# Fitting an antibody to the loops of a manganese transport regulator

A protein surface that mixes exposed hydrophobic groups with charges and backbone amides poses an awkward problem: a binder must cover the greasy parts without leaving polar groups buried and unpaired. The site considered here, a mostly loop-built face of the manganese transport regulator from Ruminiclostridium cellobioparum, was such a surface. The binder was an antibody Fv.

Target: MSCLIDKKLNAASEDYLKAVYHFSQKSEFVRSADIAAFLGVTKPSVHHAMEVLQEAGLVIKPLYGEISLTEEGHRFAEVVVCKHNLLKKLLISLQVDEETAEQDACRMEHIVSDETLSHLLYHFRGGQC

Starting design: VH: EVQLVESGGGLVQPGGSLRLSCAASGFTFSDYPMHWVRQATGKGLEWVSGIFDDGRIAYPDSVKGRFTISRENAKNSLYLQMNSLRAGDTAVYYCARVNDTPDDGIDAMDVWGQGTTVTVSS VL: DIQMTQSPSTLSASVGDRVTITCRASQSVEKYLAWYQQKPGKAPKLLIYKASNLLSGVPSRFSGSGSGTEFTLTISSLQPDDFATYYCKQWLSLVTFGQGTKVEIK

Co-folded model of the target and the binder:
């Protein structure tokens, strides 16, 4: 399994995709209101972000109502979550406390290049999602 | 009771205008997307317009530029302004609520009014 | 625009018959499809949402299936109350209804 991805999204879009993925764990369909509450943003902002993700092929955004992940969206979200978990696991192994490791991993996951991550995976060896 | 009641239909000449109204009751009107759907005698259903919970408005090409949907949440009312009417606009016009409540995940038109008839004829 | 084509256009059946109505989309609508029932002089009534979910209060003899471009509404044992016209509707891209299927008494 690889956490490496061959597509790039900006950090905001990745955070929206993670939110869709989070709610999709319990239901095939995801409400924009739940995403808005989870991220602390407005419903119009969520609708705009879902249009961006739809154009990228990662979500299905109907004219109205609940959203769903595409197959590619599910795969991409898993990669982003895998990056987060690997970075957090690395930080914990360096004796960073869990709360700090969580916060730092959240920030790092958006800026760490695929090249850097692949080297971290190689040297860390225990990376799994 | 959840109810939608349309009004404002009537006979109008080609090129004329009408404004339809839909009075809502029994639910928090501002929380729901609202649509207009029409049906000519002996024909199928045709979507005419929608106004959504995020403020977006949409129309099919058949009415775009001629029809305007709007809502007045303080009055629990939905409107359809119809201009440049044609014979092909003759139909019963329904308003419909889309149920997008978090609990149900229905995302479909679950409540309809009884309809108001628009006839476009010389 | 996504075109929705129903078949058959008219169906004659007897009480107790199993009835199947098909809806085909010109391009994938995923599961963003609903089924409506309409009786003469009345507004449509929602039966099935998101392709296969039965609305509360709708008899269990109704079921929906399909995704993508092919969808089916099934009435397992037709009742007198079921003689009506049925419409599918997609809302993935704009909103379009099928042309309708009239279920008549044989």
């Amino acid at each position: 399994m690889s956490c490496l991805i061959d597509k790039k999204l900006n950090a905001a879009s990745e955070d929206y995709l993670k939110a869709v993925y989070h709610f999709s764990q319990k239901s095939e369909f995801v409400r924009s209101a739940d995403i808005a509450a989870f991220l602390g943003v407005t419903k119009p902002s969520v609708h705009h972000a879902m249009e961006v993700l739809q154009e990228a092929g990662l979500v299905i955004k109907p004219l109205y109502g609940e959203i769903s992940l595409t197959e590619e969206g599910h795969r991409f979200a898993e990669v982003v979550v895998c990056k987060h978990n690997l970075l957090k696991k690395l930080l914990i192994s360096l004796q960073v406390d869990e709360e700090t490791a969580e916060q730092d991993a959240c920030r790092m996951e958006h800026i760490v290049s695929d090249e850097t991550l692949s080297h971290l995976l190689y040297h860390f060896r225990g990376g799994q999602c | 009771e959840v109810q939608l009641v349309e009004s404002g239909g009537g006979l109008v000449q080609p090129g004329g205008s009408l404004r339809l109204s839909c009075a809502a009751s029994g639910f928090t009107f501002s929380d729901y997307p609202m649509h207009w759907v029409r049906q000519a005698t002996g024909k199928g259903l045709e979507w005419v317009s929608g106004i959504f919970d995020d403020g977006r408005i949409a129309y099919p090409d058949s009415v775009k530029g001629r029809f305007t949907i709007s809502r007045e949440n303080a009055k629990n009312s939905l409107y359809l302004q119809m201009n440049s009417l044609r014979a092909g606009d003759t139909a019963v016009y329904y308003c419909a609520r889309v149920n997008d409540t978090p609990d149900d995940g229905i995302d479909a038109m679950d409540v309809w009014g009884q309809g108001t008839t628009v006839t476009v004829s010389s | 625009d996504i075109q929705m084509t129903q078949s058959p256009s008219t169906l004659s059946a007897s009480v107790g018959d199993r009835v199947t109505i098909t809806c085909r989309a010109s391009q994938s609508v995923e599961k963003y499809l609903a089924w409506y029932q309409q009786k003469p002089g009345k507004a449509p009534k929602l039966l099935i949402y998101k392709a296969s979910n039965l609305l509360s209060g709708v008899p269990s003899r109704f079921s929906g299936s399909g995704s993508g471009t092919e969808f089916t509404l099934t009435i397992s044992s037709l009742q007198p109350d079921d003689f009506a016209t049925y419409y599918c509707k997609q809302w993935l891209s704009l909103v379009t209804f099928g042309q309708g299927t009239k279920v008549e008494i044989k």

All structures and changes in binding were computed, and none was measured. Numbering is sequential along each chain rather than by an antibody scheme. Binder residues carry VH or VL, and unlabelled residues belong to the target.

At the start, VH W47, VH F52 and VL W91 gathered around L63 and Y64, while VL Y32 lay against F29, I60 and P62. Salt bridges reached E28, R31, K43 and E66. Each candidate was built on and compared with the baseline, the best design up to that point.

## VH P102S

In a word, the prediction for VH P102S was better. The CDR-H3 proline had rested against R31, whereas serine hydrogen-bonded to it through its backbone. Removing the proline ring frees the main chain, which may have allowed that bond. This candidate became the baseline, although VL K31 lost contact with E28 and F29.

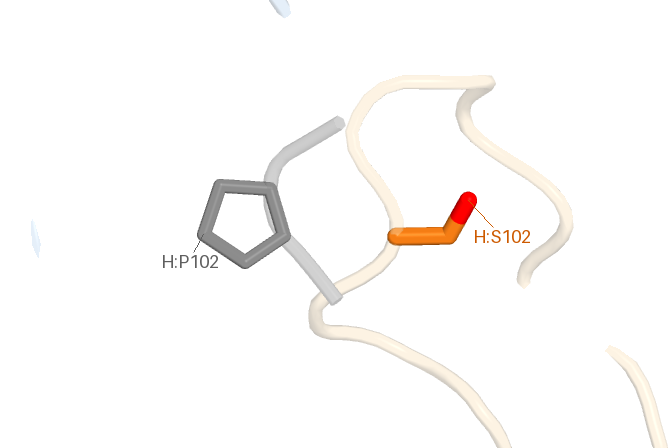
VH P102S, with the old binder laid onto the new pose, the old side chain gray and the new orange; target residues, blue in close-ups, are too distant to appear. Throughout, dashed lines are the polar contacts of just the one model drawn; some don't hold up in repeat predictions, and the text doesn't count them.

## VH S102V, VL W91L and VL L92F

With these substitutions, the binder likely ranked far below the baseline. In CDR-L3, VL L91 still touched Y64 but lacked tryptophan's hydrogen bonds to the L63 and Y64 backbone, although VL F92 gained one to L63. VH V102 lost the bond to R31. Either loss could have contributed.

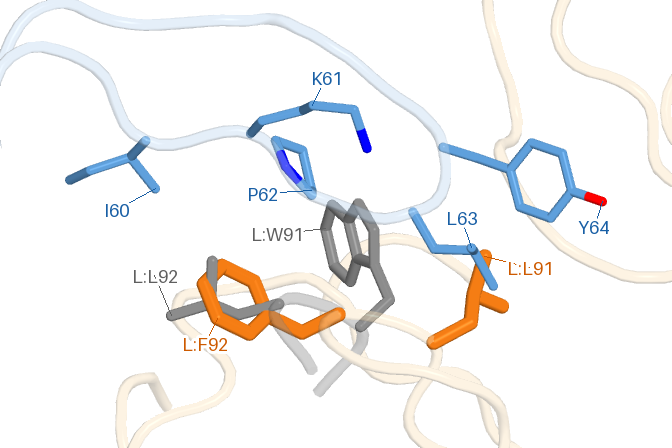
VL L92F and VL W91L beside target residues I60 to Y64.

## VH F52Y, VH G105R and VH A108L

Swapping in these three gave a much weaker predicted binder. VH F52 in CDR-H2 had contacted L63 and Y64, while the two small CDR-H3 residues had only grazed the target. All three grew, so crowding was plausible, but the complex could not be placed reliably enough to tell.

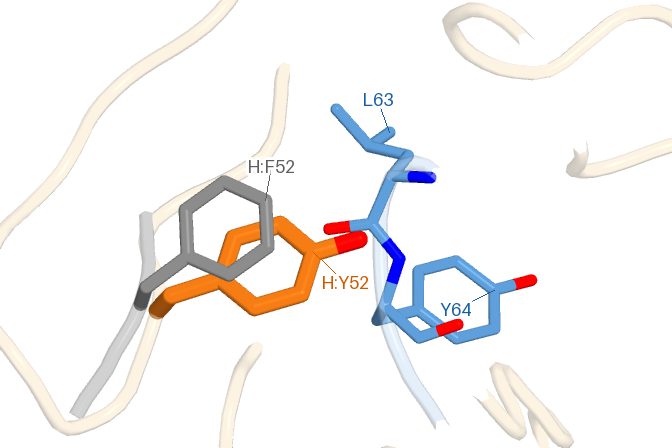
VH F52Y near L63 and Y64, with the variant laid onto the earlier design's pose.

## VH T101Q, VL K89W and VL W91F

Against the target, this candidate was predicted to perform far worse than the baseline. VL W89 replaced lysine's hydrogen bond to Y64 with packing, and VL F91, lacking an indole NH, made no bond to the Y64 backbone. VH Q101 found no lasting partner. Despite added contacts elsewhere, the result suggested that aromatic bulk could not replace those polar bonds.

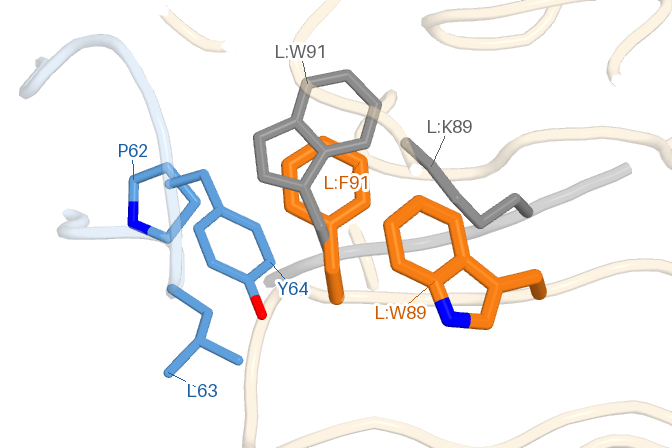
VL W91F and VL K89W with P62, L63 and Y64.

## VH V98T

The model output for VH V98T was severely impaired binding. Valine at the base of CDR-H3 had leaned on Y64, and threonine held no stable contact. The two are similar in shape, so exchanging a methyl for a hydroxyl probably loosened that contact in this background.

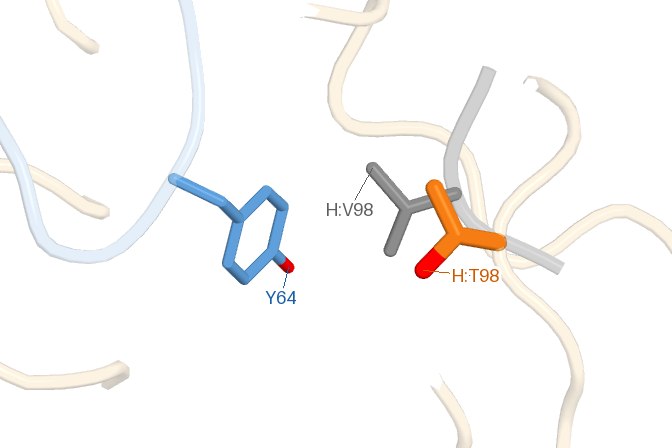
VH V98T beside Y64.

## VH G105S, VL E30H and VL L92I

The computed verdict on this trio, in a word, was better. VH S105 reached E66, VL H30 in CDR-L1 kept the contact with I60, and VL I92 stayed on P62 while adding a main-chain bond to L63. The salt bridge from VL K31 to E28 also returned. No single substitution could be credited, and all three entered the baseline.

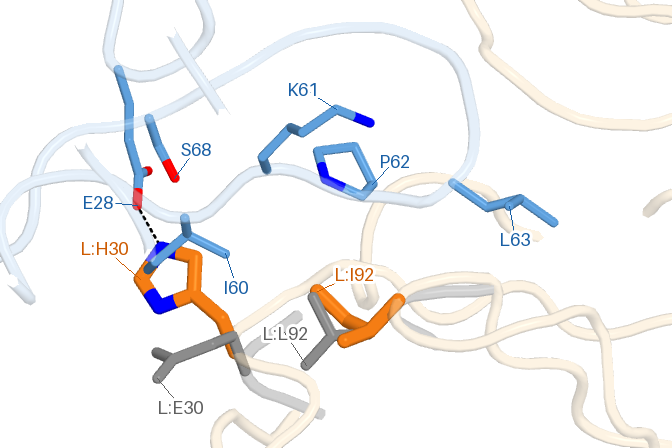
VL L92I and VL E30H with E28, I60, P62 and L63.

## VH T101G

With VH T101G, the binder likely ranked alongside the baseline. This CDR-H3 threonine had no persistent partner, and glycine merely brushed R31, so the side chain apparently mattered little. Threonine was retained.

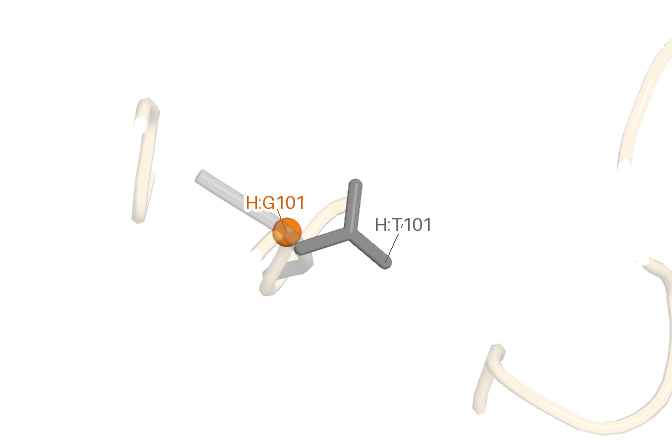
VH T101G, with no target residue near enough to draw.

## VH F52H, VL H30D and VL K31S

Once these were swapped in, predicted binding was much weaker. VH H52 stayed against Y64 but traded packing with L63 for a bond to its backbone, while VH R56 and VL I92 lost theirs. VL S31 gave up lysine's contacts with E28 and F29, and VL D30 still met I60. A looser hold on L63 and the missing salt bridge were both plausible causes.

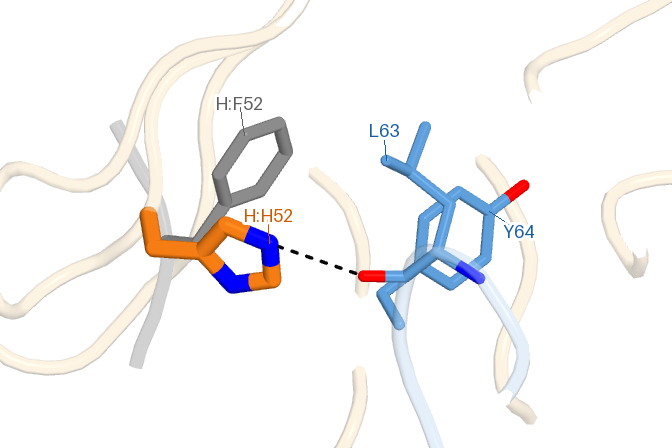
VH F52H beside L63 and Y64.

## VH V98T on the updated baseline

This time, the VH V98T candidate performed on par with the baseline in the model and was not adopted. Threonine now kept the Y64 contact that valine made. Taken together, the two results suggested that keeping the contact mattered more than which residue supplied it, and that a substitution's cost can depend on its background.

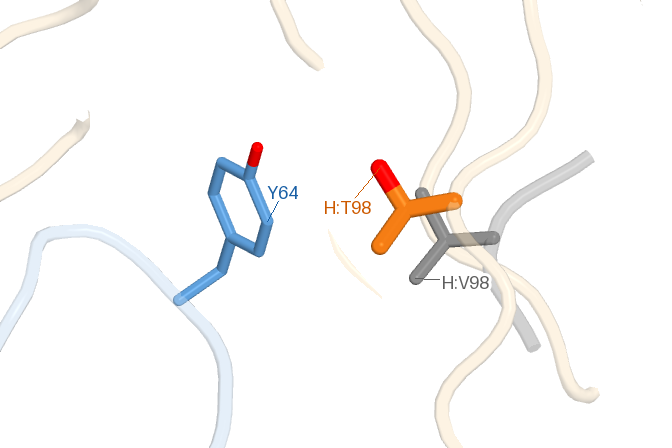
VH V98T and target Y64.

## VH S105G, VL H30D and VL L94N

The model returned essentially unaltered binding for this set, and the baseline stood. VH G105 let go of E66, VL D30 remained on I60, and VL N94 skimmed L63 as leucine had. VL K31 switched its salt bridge from E28 to E66, and VH D107 gained one with R31, while contacts with F29 thinned. Gains and losses may have cancelled.

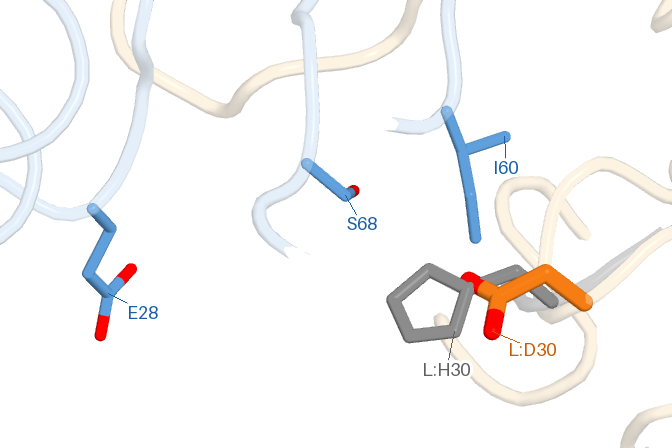
VL H30D with E28, I60 and S68.

## VH F52W, VL K31Y and VL L94Y

Summed up briefly, the prediction here was far worse. VH W52 still contacted L63 and Y64, but VH R56 and VL I92 lost their bonds to the L63 backbone, perhaps displaced by the added bulk. VL Y31 touched E28 and F29 without lysine's salt bridge, and VL Y94 remained marginal.

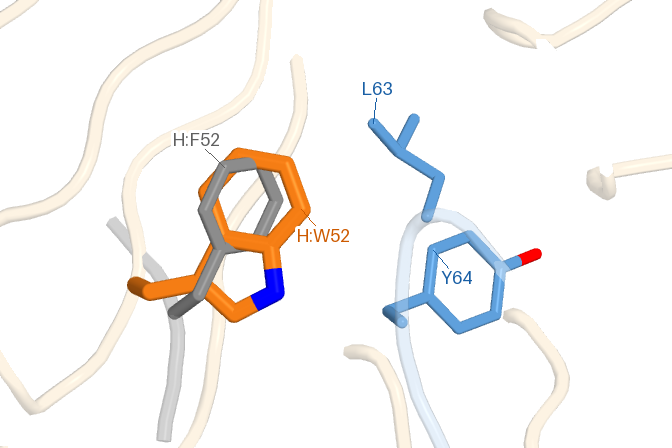
VH F52W beside L63 and Y64.

## VL H30N, VL Y32F and VL I92V

Carrying these three, the binder likely ranked below the baseline. VL F32 touched more of the target than tyrosine had, but lost the hydrogen bonds to E66 and S68. The shorter VL V92 left P62 and the L63 backbone for I60. A new bond from VL N30 to S68 apparently did not compensate.

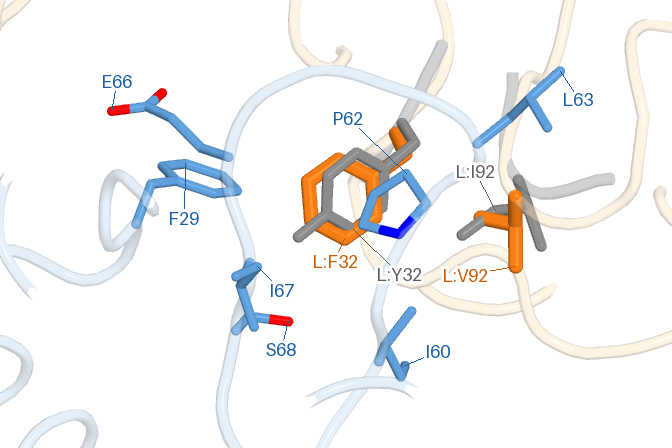
VL Y32F and VL I92V with F29, I60, P62, L63, E66 and S68.

## VH V98T, VH S105P and VH D107H

With these CDR-H3 substitutions swapped in, the binder ended up weaker in the prediction. VH T98 and VH P105 preserved the contacts with Y64 and E66, respectively. VH H107 removed a negative charge beside E66 and added a hydrogen bond, which looked favorable. Apart from a lost salt bridge between VH D53 and K43, the contacts offered no explanation.

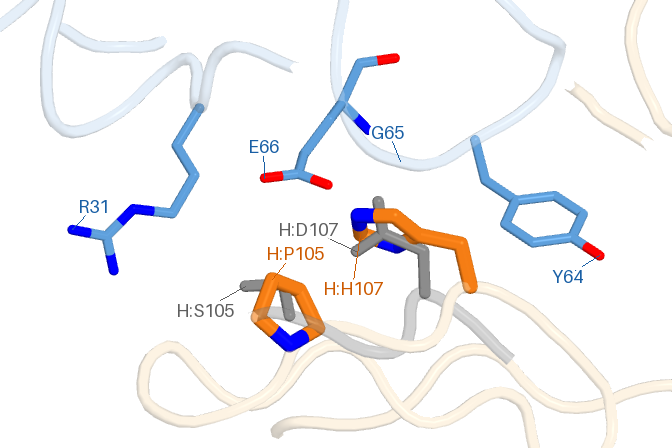
VH D107H and VH S105P with R31, Y64, G65 and E66.

## VH F52A, VH S105D and VH D107N

Against the target, this candidate's computed performance was far worse than the baseline's. VH A52 no longer reached L63 or Y64, and VL I92 lost P62 and its bond to L63. VH D105 formed a salt bridge with R31 but sat near the like-charged E66, while VH N107 kept aspartate's backbone bond to E66. Losing the phenyl ring was a likely cause, though it was not isolated.

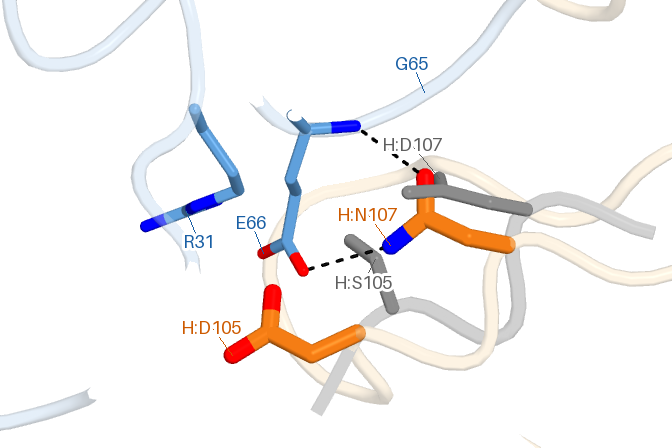
VH D107N and VH S105D with R31, G65 and E66.

## VL K50R

For VL K50R, the model indicated impaired binding. Like lysine, arginine at this CDR-L2 position lay against F29 and formed a salt bridge with E66, so the contacts did not explain the drop. Its broad, flat guanidinium group may have fitted less well.

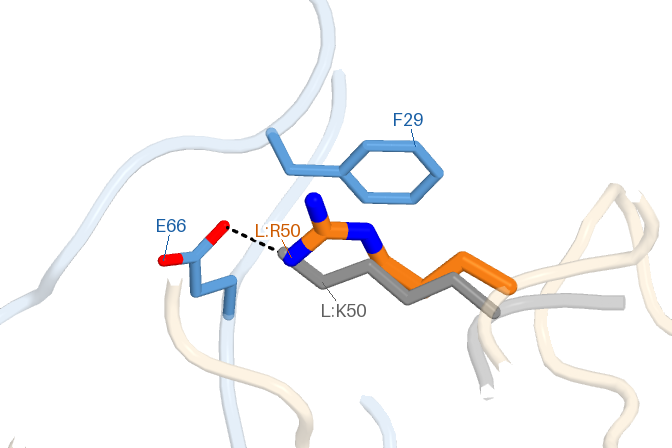
VL K50R with F29 and E66.

## VH D54L, VL S93T and VL L94N

One word covered the prediction for this set: better. In CDR-H2, VH D54 had hydrogen-bonded to H47, whereas leucine settled across the helical residues K43, P44 and H47. VL T93 and VL N94 only grazed L63. Covering the helix's nonpolar surface may have outweighed losing the VH D53 salt bridge and the contact of VL I92 with P62, although leucine was never tried alone. All three were carried forward.

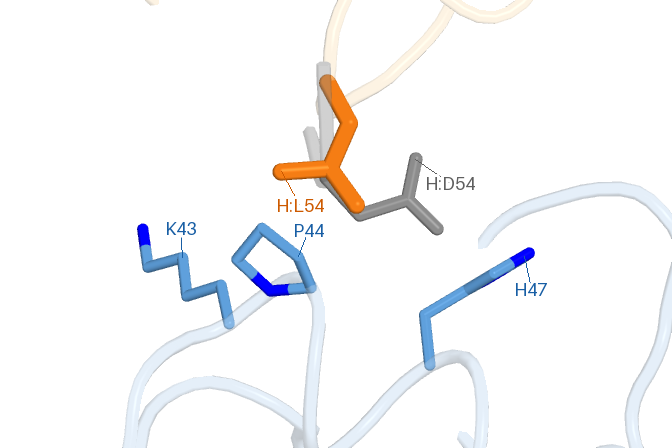
VH D54L with K43, P44 and H47.

## VH L54M, VL K31D and VL K50L

With these changes, the binder likely ranked far below the baseline. VH L54 had covered the helix, and the two lysines had paired with E28 and E66. Removing both positive charges and adding an acid could have spoiled that match, but no trustworthy arrangement emerged to confirm it.

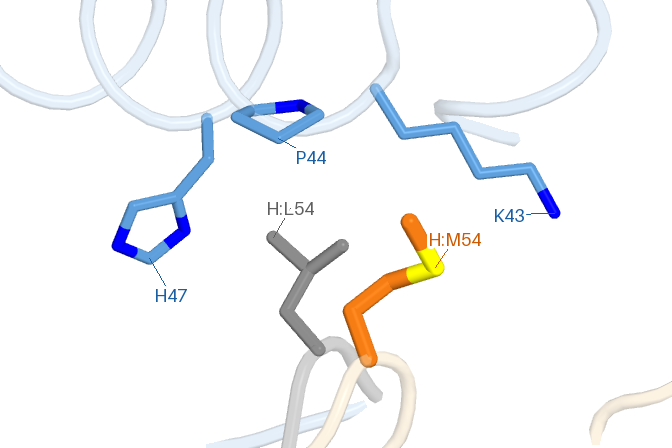
VH L54M near K43, P44 and H47, with the variant laid onto the earlier design's pose.

## The resulting design

The best design combined VH D54L, VH P102S and VH G105S with VL E30H, VL L92I, VL S93T and VL L94N. It was predicted to bind far better than the start, with moderate confidence in its modelled interface.

Final design: VH: EVQLVESGGGLVQPGGSLRLSCAASGFTFSDYPMHWVRQATGKGLEWVSGIFDLGRIAYPDSVKGRFTISRENAKNSLYLQMNSLRAGDTAVYYCARVNDTSDDSIDAMDVWGQGTTVTVSS VL: DIQMTQSPSTLSASVGDRVTITCRASQSVHKYLAWYQQKPGKAPKLLIYKASNLLSGVPSRFSGSGSGTEFTLTISSLQPDDFATYYCKQWITNVTFGQGTKVEIK

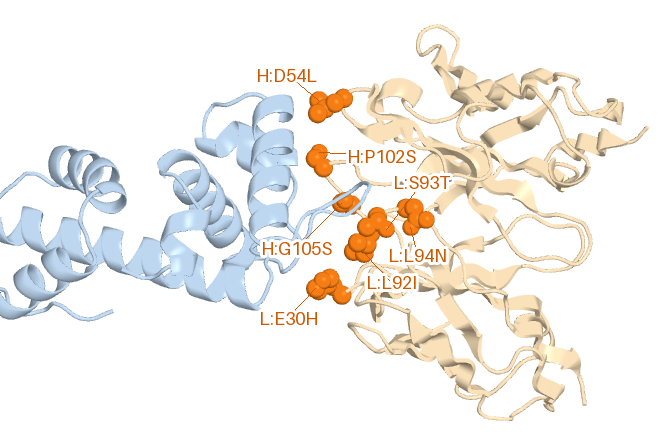
The whole final complex, with the target pale blue, the binder pale orange and side chains that differ from the start as orange spheres.

## What this target wants from a binder

The predictions favored a close fit around L63 and Y64, secured by hydrogen bonds. That meant phenylalanine at VH 52, tryptophan at VL 91, lysine at VL 89 and a main-chain bond from VL I92, with valine more dependable than threonine at VH 98. Nearby, they favored tyrosine at VL 32 for both packing and hydrogen bonding, and lysines at VL 31 and VL 50 facing E28 and E66.

Room for predicted improvement lay mostly around this core, with serine at VH 102 and, as part of a group, leucine at VH 54 against the helix. VH 101, VL 30 and VL 94 tolerated some change.

The predictions argued against replacing VH F52, shrinking VL W91, removing the VL Y32 hydroxyl or giving up the lysines that faced the glutamates. Most of those warnings came from combined substitutions, but at VL 50 even arginine alone lowered predicted binding.